The target is the CheB-type methylesterase domain of Rhodopseudomonas palustris protein-glutamate methylesterase/protein-glutamine glutaminase 2: PAPGLVLIGTSTGGPAALNILLPQLPADFPWPVLIAQHLPATFTGAFAKRLDRECALNVVEVDVPRQLEPGTVYIGRGDADVIVAPRPSGLIALSVPARRDYPWHPSVERMVDSALEHYDGKRLLGVLMTGMGDDGATAMTRLQALGGRTIAEAESTAVVWGMPGELVRQGGATLVLPVEEIAAAVIEWGNAD

The starting design is a 63-residue minibinder: MTVKELLEYLEKSEDKFFALLNVMQHIYYMFIKGVGISKEEYEELKRRLAEALEEFEEEERKR

Here is the predicted structure of the unmutated complex.
Amino acid sequence: PAPGLVLIGTSTGGPAALNILLPQLPADFPWPVLIAQHLPATFTGAFAKRLDRECALNVVEVDVPRQLEPGTVYIGRGDADVIVAPRPSGLIALSVPARRDYPWHPSVERMVDSALEHYDGKRLLGVLMTGMGDDGATAMTRLQALGGRTIAEAESTAVVWGMPGELVRQGGATLVLPVEEIAAAVIEWGNAD
Amino acid sequence: MTVKELLEYLEKSEDKFFALLNVMQHIYYMFIKGVGISKEEYEELKRRLAEALEEFEEEERKR
Repeated sequence: PAPGLVLIGTSTGGPAALNILLPQLPADFPWPVLIAQHLPATFTGAFAKRLDRECALNVVEVDVPRQLEPGTVYIGRGDADVIVAPRPSGLIALSVPARRDYPWHPSVERMVDSALEHYDGKRLLGVLMTGMGDDGATAMTRLQALGGRTIAEAESTAVVWGMPGELVRQGGATLVLPVEEIAAAVIEWGNAD
Repeated sequence: MTVKELLEYLEKSEDKFFALLNVMQHIYYMFIKGVGISKEEYEELKRRLAEALEEFEEEERKR
């Protein structure tokens, strides 16, 4: 079957948390990974390049439209919102102007909602990790309700247990895991069926 | 936590790259919430931290 998509949202403490999670994903991981990390635009390119050195997967910033393919992690550009969009070639990741009604950019909420417009929910895996606020919790809860699976980072490892804590409070977390254990679950779910 | 305290944290950190990103993300949060930083201070710090990050990346390329 066609690959699904892993959607990861992070904020405060996210860069270090991602550097724990992403290097554990094997080179043959079967799903593309799309990430919204709250950061300004001037930092997201360098962040992607550093992660690329640490990972078996390719890691790129969505500074131009990018085909969503297995083997690659896509980092949303700061000061913009990253969305899933259809093209004749297939589904792409695309950075679009930030919407004012979202306070944080790239918005996790907007990213996840856009994926839900173009993927069967069962083909989506959501991960919400350390960060202040609640960005992404509502859309991830909806993702789970539509047949997807979700992981909230556990309070024990989150620098700030805001975003993942809110996902748990909404009842939208399939699993709650310390950051060190998240990759194993992602691998298991990506390889299932 | 104040901007001064965040910059001291960065200066003392062994892993400058991720510490810088942590600091920048915290400063971004402060700016959005309107706490402890003016718009002018935010833009200046963002510029300076971006310059510092480029220096760290340049050193990485030499390896």

The binder's helix 2 lies across a hydrophobic patch formed by target Pro15, Leu39, Pro40, Phe43 and Phe47, and reaches target loops bearing Ser11, Thr12, Trp104 and Met132. Its helix 3 also covers target Phe43 and runs toward target Arg53. All structures and outcomes here are computed rather than measured, reflecting how a model judges each variant's interface. Each trial starts from the running best, and only improvements carry forward.

In helix 2, Tyr29 rests against target Trp104 and Met132, and Ile32 against the same tryptophan. If we introduce p.Tyr29Ser and p.Ile32Val, should we expect the binder to improve?

Yes, a slight improvement is expected, and both mutations carry forward. Ser29 keeps those neighbours and hydrogen-bonds to target Thr12, while Val32 adds target Pro103. Either smaller side chain may fit these loops better.

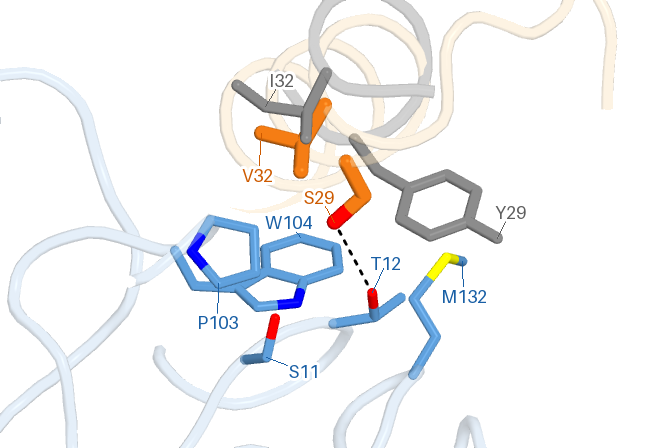
The mutations p.Tyr29Ser and p.Ile32Val, with old side chains gray and new ones orange, beside target Thr12, Pro103, Trp104 and Met132 in blue. The close-ups each come from a single predicted structure, whose polar contacts are dashed; some don't hold up in repeat predictions, and the text doesn't count them.

Asn22, in helix 2, only grazes target Gly13, Pro15 and Ala16. Is the p.Asn22Glu variant worth pursuing?

Yes, it is predicted to bind slightly better and becomes the running best. Glu22 hydrogen-bonds to the backbone of target Gly13 and Ala16, plausibly because its longer side chain brings a carboxylate within reach of their amides.

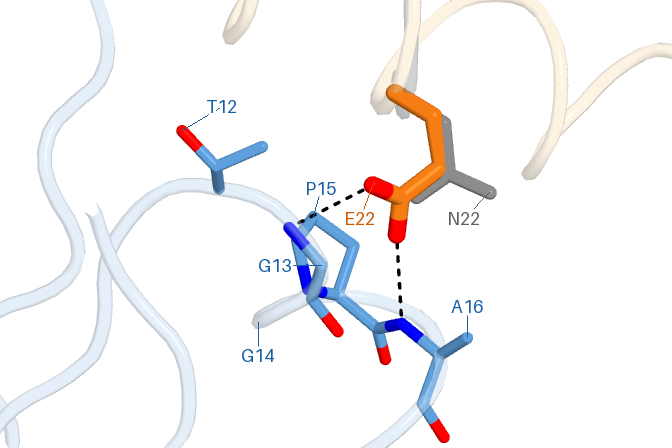
The p.Asn22Glu site with target Gly13, Pro15 and Ala16.

Binder Ser29 sits against target Trp104 and Met132. If we make p.Ser29Asp, do we lose predicted affinity?

No, modelled affinity is kept. Asp29 retains only the methionine contact, but new hydrogen bonds from binder Gln25 to the target backbone may compensate.

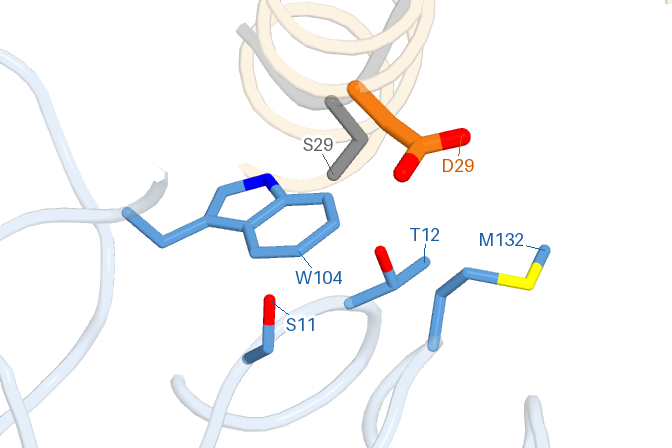
The p.Ser29Asp site with target Thr12, Trp104 and Met132.

Binder Glu22 bonds to the backbone of target Gly13 and Ala16. What would you expect if p.Glu22His were applied?

Expect roughly unchanged binding. His22 loses both bonds and merely brushes target Gly13 and Val159, suggesting that those bonds contribute little.

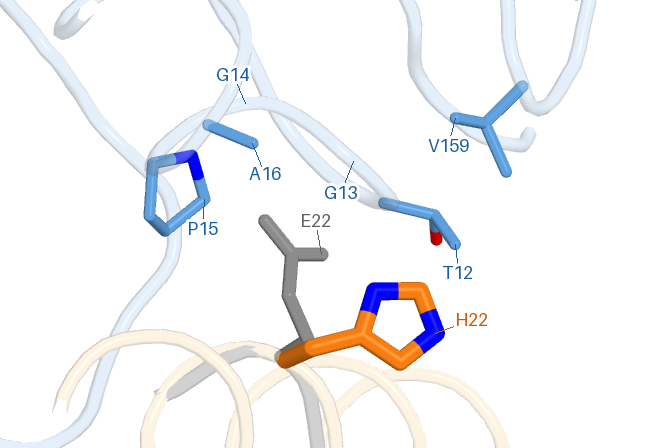
The p.Glu22His site with target Gly13, Ala16 and Val159.

Tyr28, in helix 2, contacts target His38, Pro40 and Trp104 and hydrogen-bonds to the target's His105 backbone. Lys46, in helix 3, lies on target Pro40 and Phe43. Is p.Tyr28Thr with p.Lys46Tyr a good idea or a bad one?

A bad one by the prediction, as binding drops. Thr28 keeps only target Pro40, while Tyr46 adds a hydrogen bond to target Thr42. Losing the long aromatic reach at position 28 may be responsible, though neither mutation is tested alone.

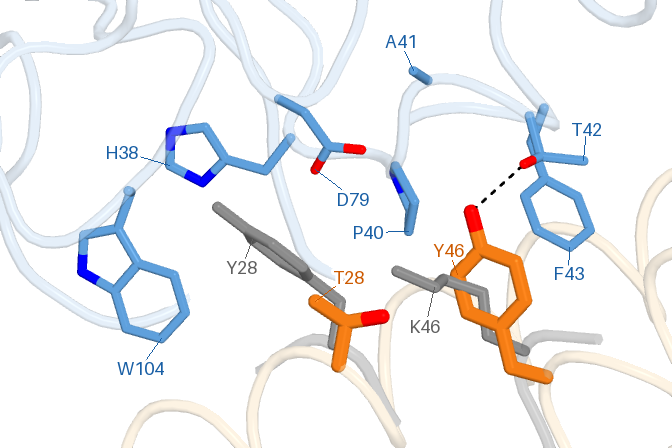
The p.Lys46Tyr and p.Tyr28Thr sites with target His38, Pro40, Thr42, Phe43 and Trp104.

Gln25, in helix 2, hydrogen-bonds to target Ser11 and Thr12 and touches target Leu39. If we introduce p.Gln25Leu, should we expect improvement?

No, expect no meaningful change. Leu25 nestles among target Ser11, Pro15, His38 and Leu39 without hydrogen bonds, so these appear dispensable.

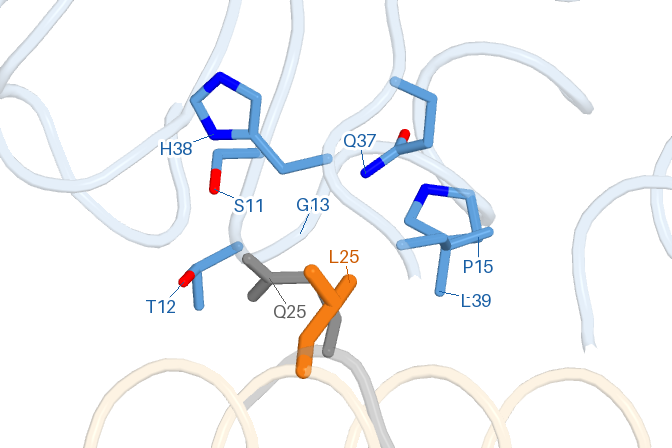
The p.Gln25Leu site with target Ser11, Thr12, His38 and Leu39.

Along helix 2, Phe17 meets target Ala46, Phe47 and Arg50, Leu20 meets target Phe43, and Tyr28 spans target His38, Pro40 and Trp104. Is a variant combining p.Phe17Glu, p.Leu20Met and p.Tyr28Ile worth pursuing?

No, it is predicted to bind far worse. Glu17 forms a salt bridge with target Arg53, but Met20 and Ile28 hardly reach the target. One charge pair probably cannot replace packing lost at three positions.

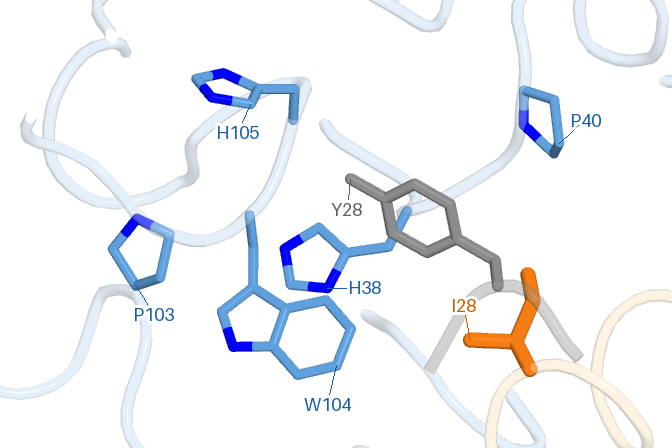
The p.Tyr28Ile site with target His38, Pro40, Trp104 and His105.

In helix 2, Met24 lies on target Pro40 and Phe43, and His26 skims target Thr12 and Met132. Glu60, in helix 3, just reaches target Arg53. If we make p.Met24Phe, p.His26Phe and p.Glu60Arg, do we lose predicted affinity?

Yes, computed affinity falls sharply. Phe24 keeps the same partners, and Phe26 leans on target Met132. Arg60 pairs with target Glu54 but sits close to target Arg50 and Arg53. Charge repulsion, bulk at position 24, or both could explain the decline.

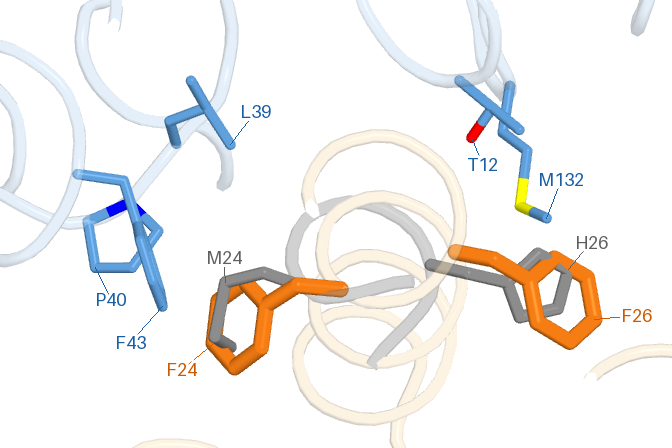
The p.Met24Phe and p.His26Phe sites with target Thr12, Pro40, Phe43 and Met132.

With binder Met24 still on target Pro40 and Phe43, what would you expect from p.Met24Tyr alone?

Expect much weaker binding. Tyr24 touches the same pair, but binder Phe17 loses target Phe47 and binder Leu21 loses target Pro15. A rigid ring may displace the helix where flexible methionine fits.

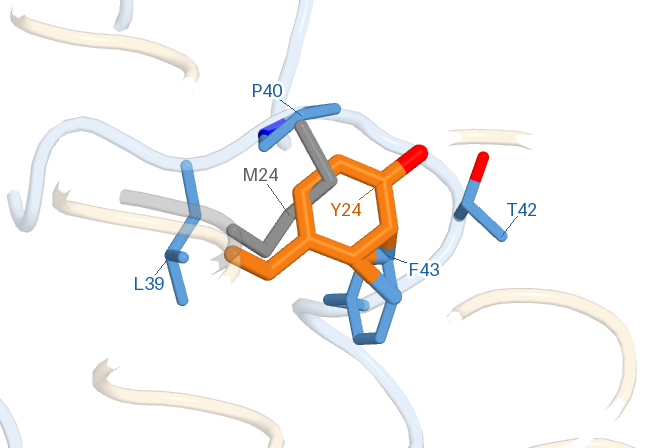
The p.Met24Tyr site with target Leu39, Pro40 and Phe43.

Binder Glu22 bonds to target Gly13 and Ala16, binder Gln25 bonds to target Ser11 and Thr12, and binder Ser29 touches target Trp104 and Met132. Is combining p.Glu22Ala, p.Gln25Ser and p.Ser29Tyr a good idea or a bad one?

A bad one in the model, where binding drops. Ala22 only touches target Gly13, Ser25 bonds only to the target's Ser11 backbone, and Tyr29 keeps the same neighbours. Trimming two polar contacts together may loosen the hold on the target's Ser11 loop.

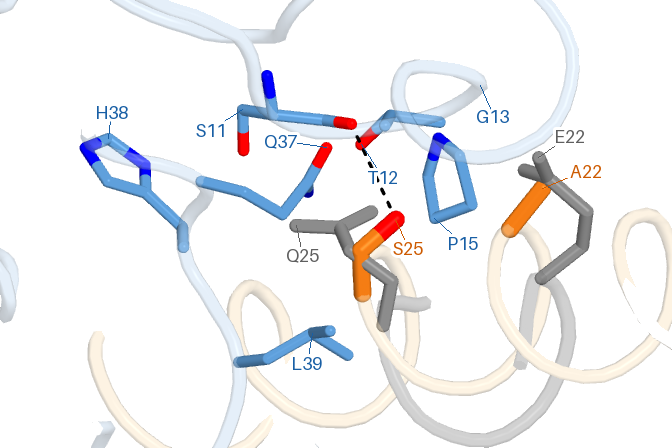
The p.Gln25Ser and p.Glu22Ala sites with target Ser11, Thr12, Gly13 and Pro15.

Binder Lys46 stretches over target Pro40 and Phe43. If we introduce p.Lys46Asp, should we expect improvement?

No, expect a decline. Asp46 gains a hydrogen bond to target Thr42 but leaves target Phe43. Lysine's long carbon chain probably suits this nonpolar surface better than a short carboxylate.

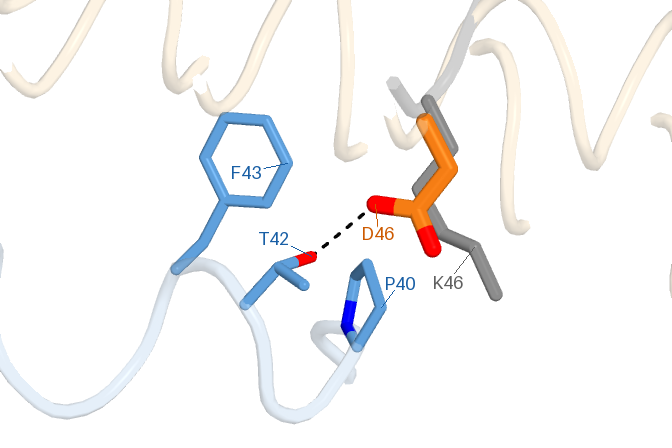
The p.Lys46Asp site with target Pro40, Thr42 and Phe43.

Phe18, in helix 2, nests among target Pro15, Asn19, Phe47 and Arg50, while Tyr42, in helix 3, grazes target Pro40. Is p.Phe18Ser with p.Tyr42Lys worth pursuing?

No, predicted binding is far worse. The binder cannot be placed reliably, so its new contacts are unknown. Removing the well-packed Phe18 ring is the likelier cause, though the mutations are not separated.

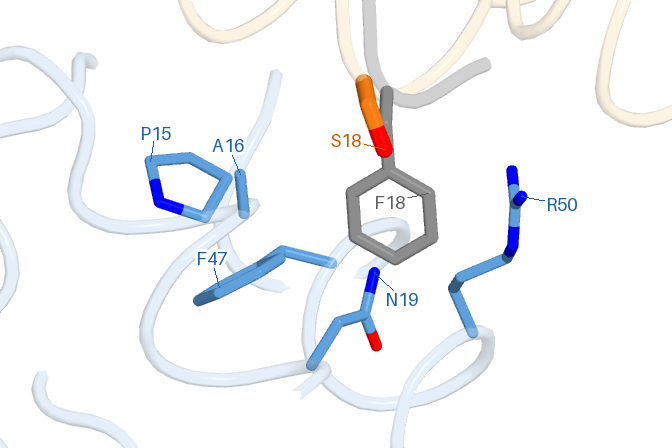
The p.Phe18Ser site with target Pro15, Asn19, Phe47 and Arg50.

Binder Ser29 still adjoins target Trp104 and Met132. If we make p.Ser29Tyr by itself, do we lose predicted affinity?

No, modelled affinity holds. The restored tyrosine touches the same two residues, suggesting that size matters little here.

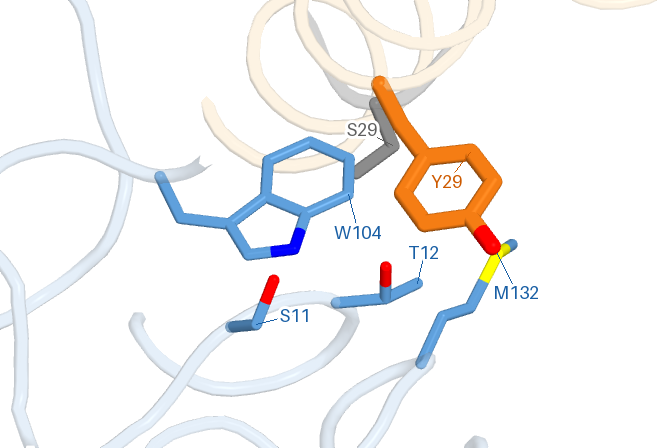
The p.Ser29Tyr site with target Trp104 and Met132.

Tyr9, in helix 1, has no lasting target contact. Binder Phe18 sits among target Pro15, Asn19, Phe47 and Arg50, and binder His26 skims target Thr12 and Met132. What would you expect from p.Tyr9Trp, p.Phe18Tyr and p.His26Gln together?

Expect slightly stronger binding, and all three join the running best. Tyr18 keeps the ring's packing and adds hydrogen bonds to target Asn19 and Glu54. Gln26 settles against target Thr12, while Trp9 remains unengaged. The added hydroxyl is a plausible contributor, but its effect is not isolated.

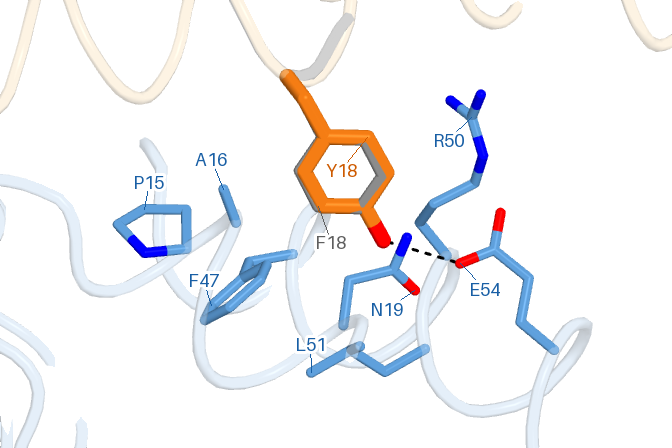
The p.Phe18Tyr site with target Pro15, Asn19, Phe47, Arg50 and Glu54.

Binder Gln25 now bonds to target Ser11, Thr12 and the His38 backbone. Is p.Gln25Ala a good idea or a bad one?

Neither, really, as predicted binding holds steady. Ala25 scarcely reaches the target, but binder Ser29 gains a hydrogen bond to target Ser11, perhaps covering part of the loss.

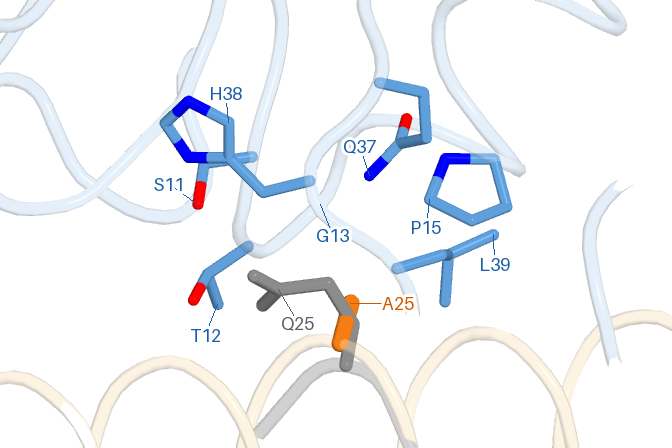
The p.Gln25Ala site with target Ser11, Thr12 and His38.

Glu57, in helix 3, forms salt bridges with target Arg50 and Arg53. If we introduce p.Glu57Ile, should we expect improvement?

Yes, a slight improvement is expected, and the mutation is kept. Ile57 gives up both bridges and only brushes target Ala46, so the contacts do not explain the gain.

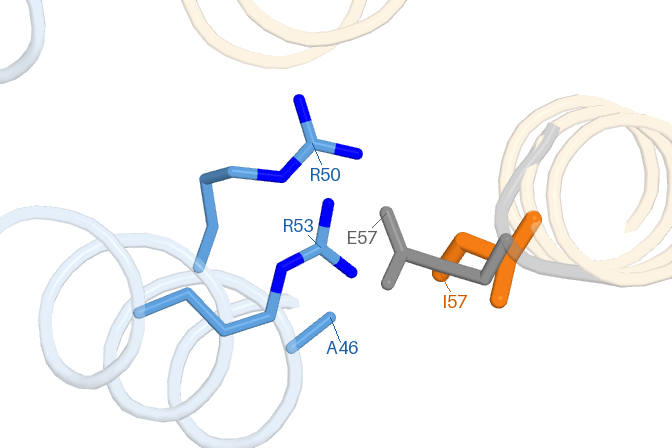
The p.Glu57Ile site with target Ala46, Arg50 and Arg53.

Leu21, in helix 2, presses against target Pro15, Phe43 and Phe47. Is the p.Leu21Val variant worth pursuing?

Not for predicted binding, which is about unchanged. Val21 trades target Phe47 for target Leu39, probably preserving enough hydrophobic contact.

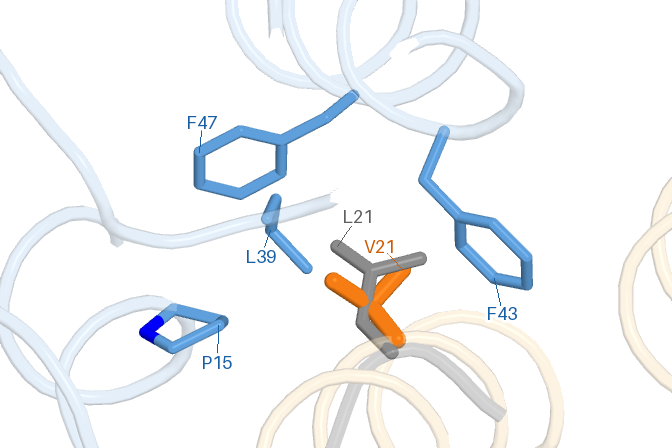
The p.Leu21Val site with target Pro15, Leu39, Phe43 and Phe47.

The best design overall carries p.Tyr9Trp, p.Phe18Tyr, p.Asn22Glu, p.His26Gln, p.Tyr29Ser, p.Ile32Val and p.Glu57Ile. Its interface is confidently modelled, and its small steps add up to far better predicted binding than the start.

Its sequence is: MTVKELLEWLEKSEDKFYALLEVMQQIYSMFVKGVGISKEEYEELKRRLAEALEEFIEEERKR

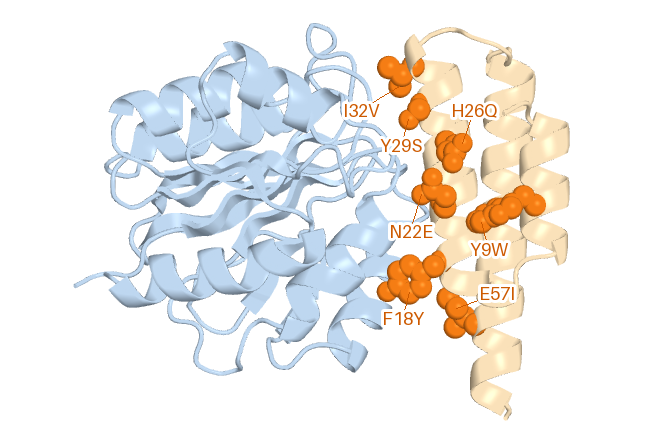
The whole final complex, with the target pale blue, the binder pale orange and side chains that differ from the start as orange spheres.

Against this target, the predictions favor a binder whose helix 2 covers the hydrophobic patch with aromatic rings at 17 and 18, leucine or valine at 21 and flexible methionine at 24. Tyrosine at 18 can also bond to the patch's polar rim, and tyrosine at 28 reaches target His38 and Trp104, although support for all three rings comes from combined mutations. On helix 3 they favor lysine over aspartate at 46, and probably an acidic residue at 60 facing the target's arginines.

Glutamate at binder position 22 has a slight predicted edge over asparagine, with histidine doing about as well, and positions 25 and 29 accept varied single changes. The predictions argue against an aromatic ring at 24 and, less certainly, against removing the rings at 17, 18 or 28, shortening 22 and 25 together, or placing positive charge beside target Arg50 and Arg53.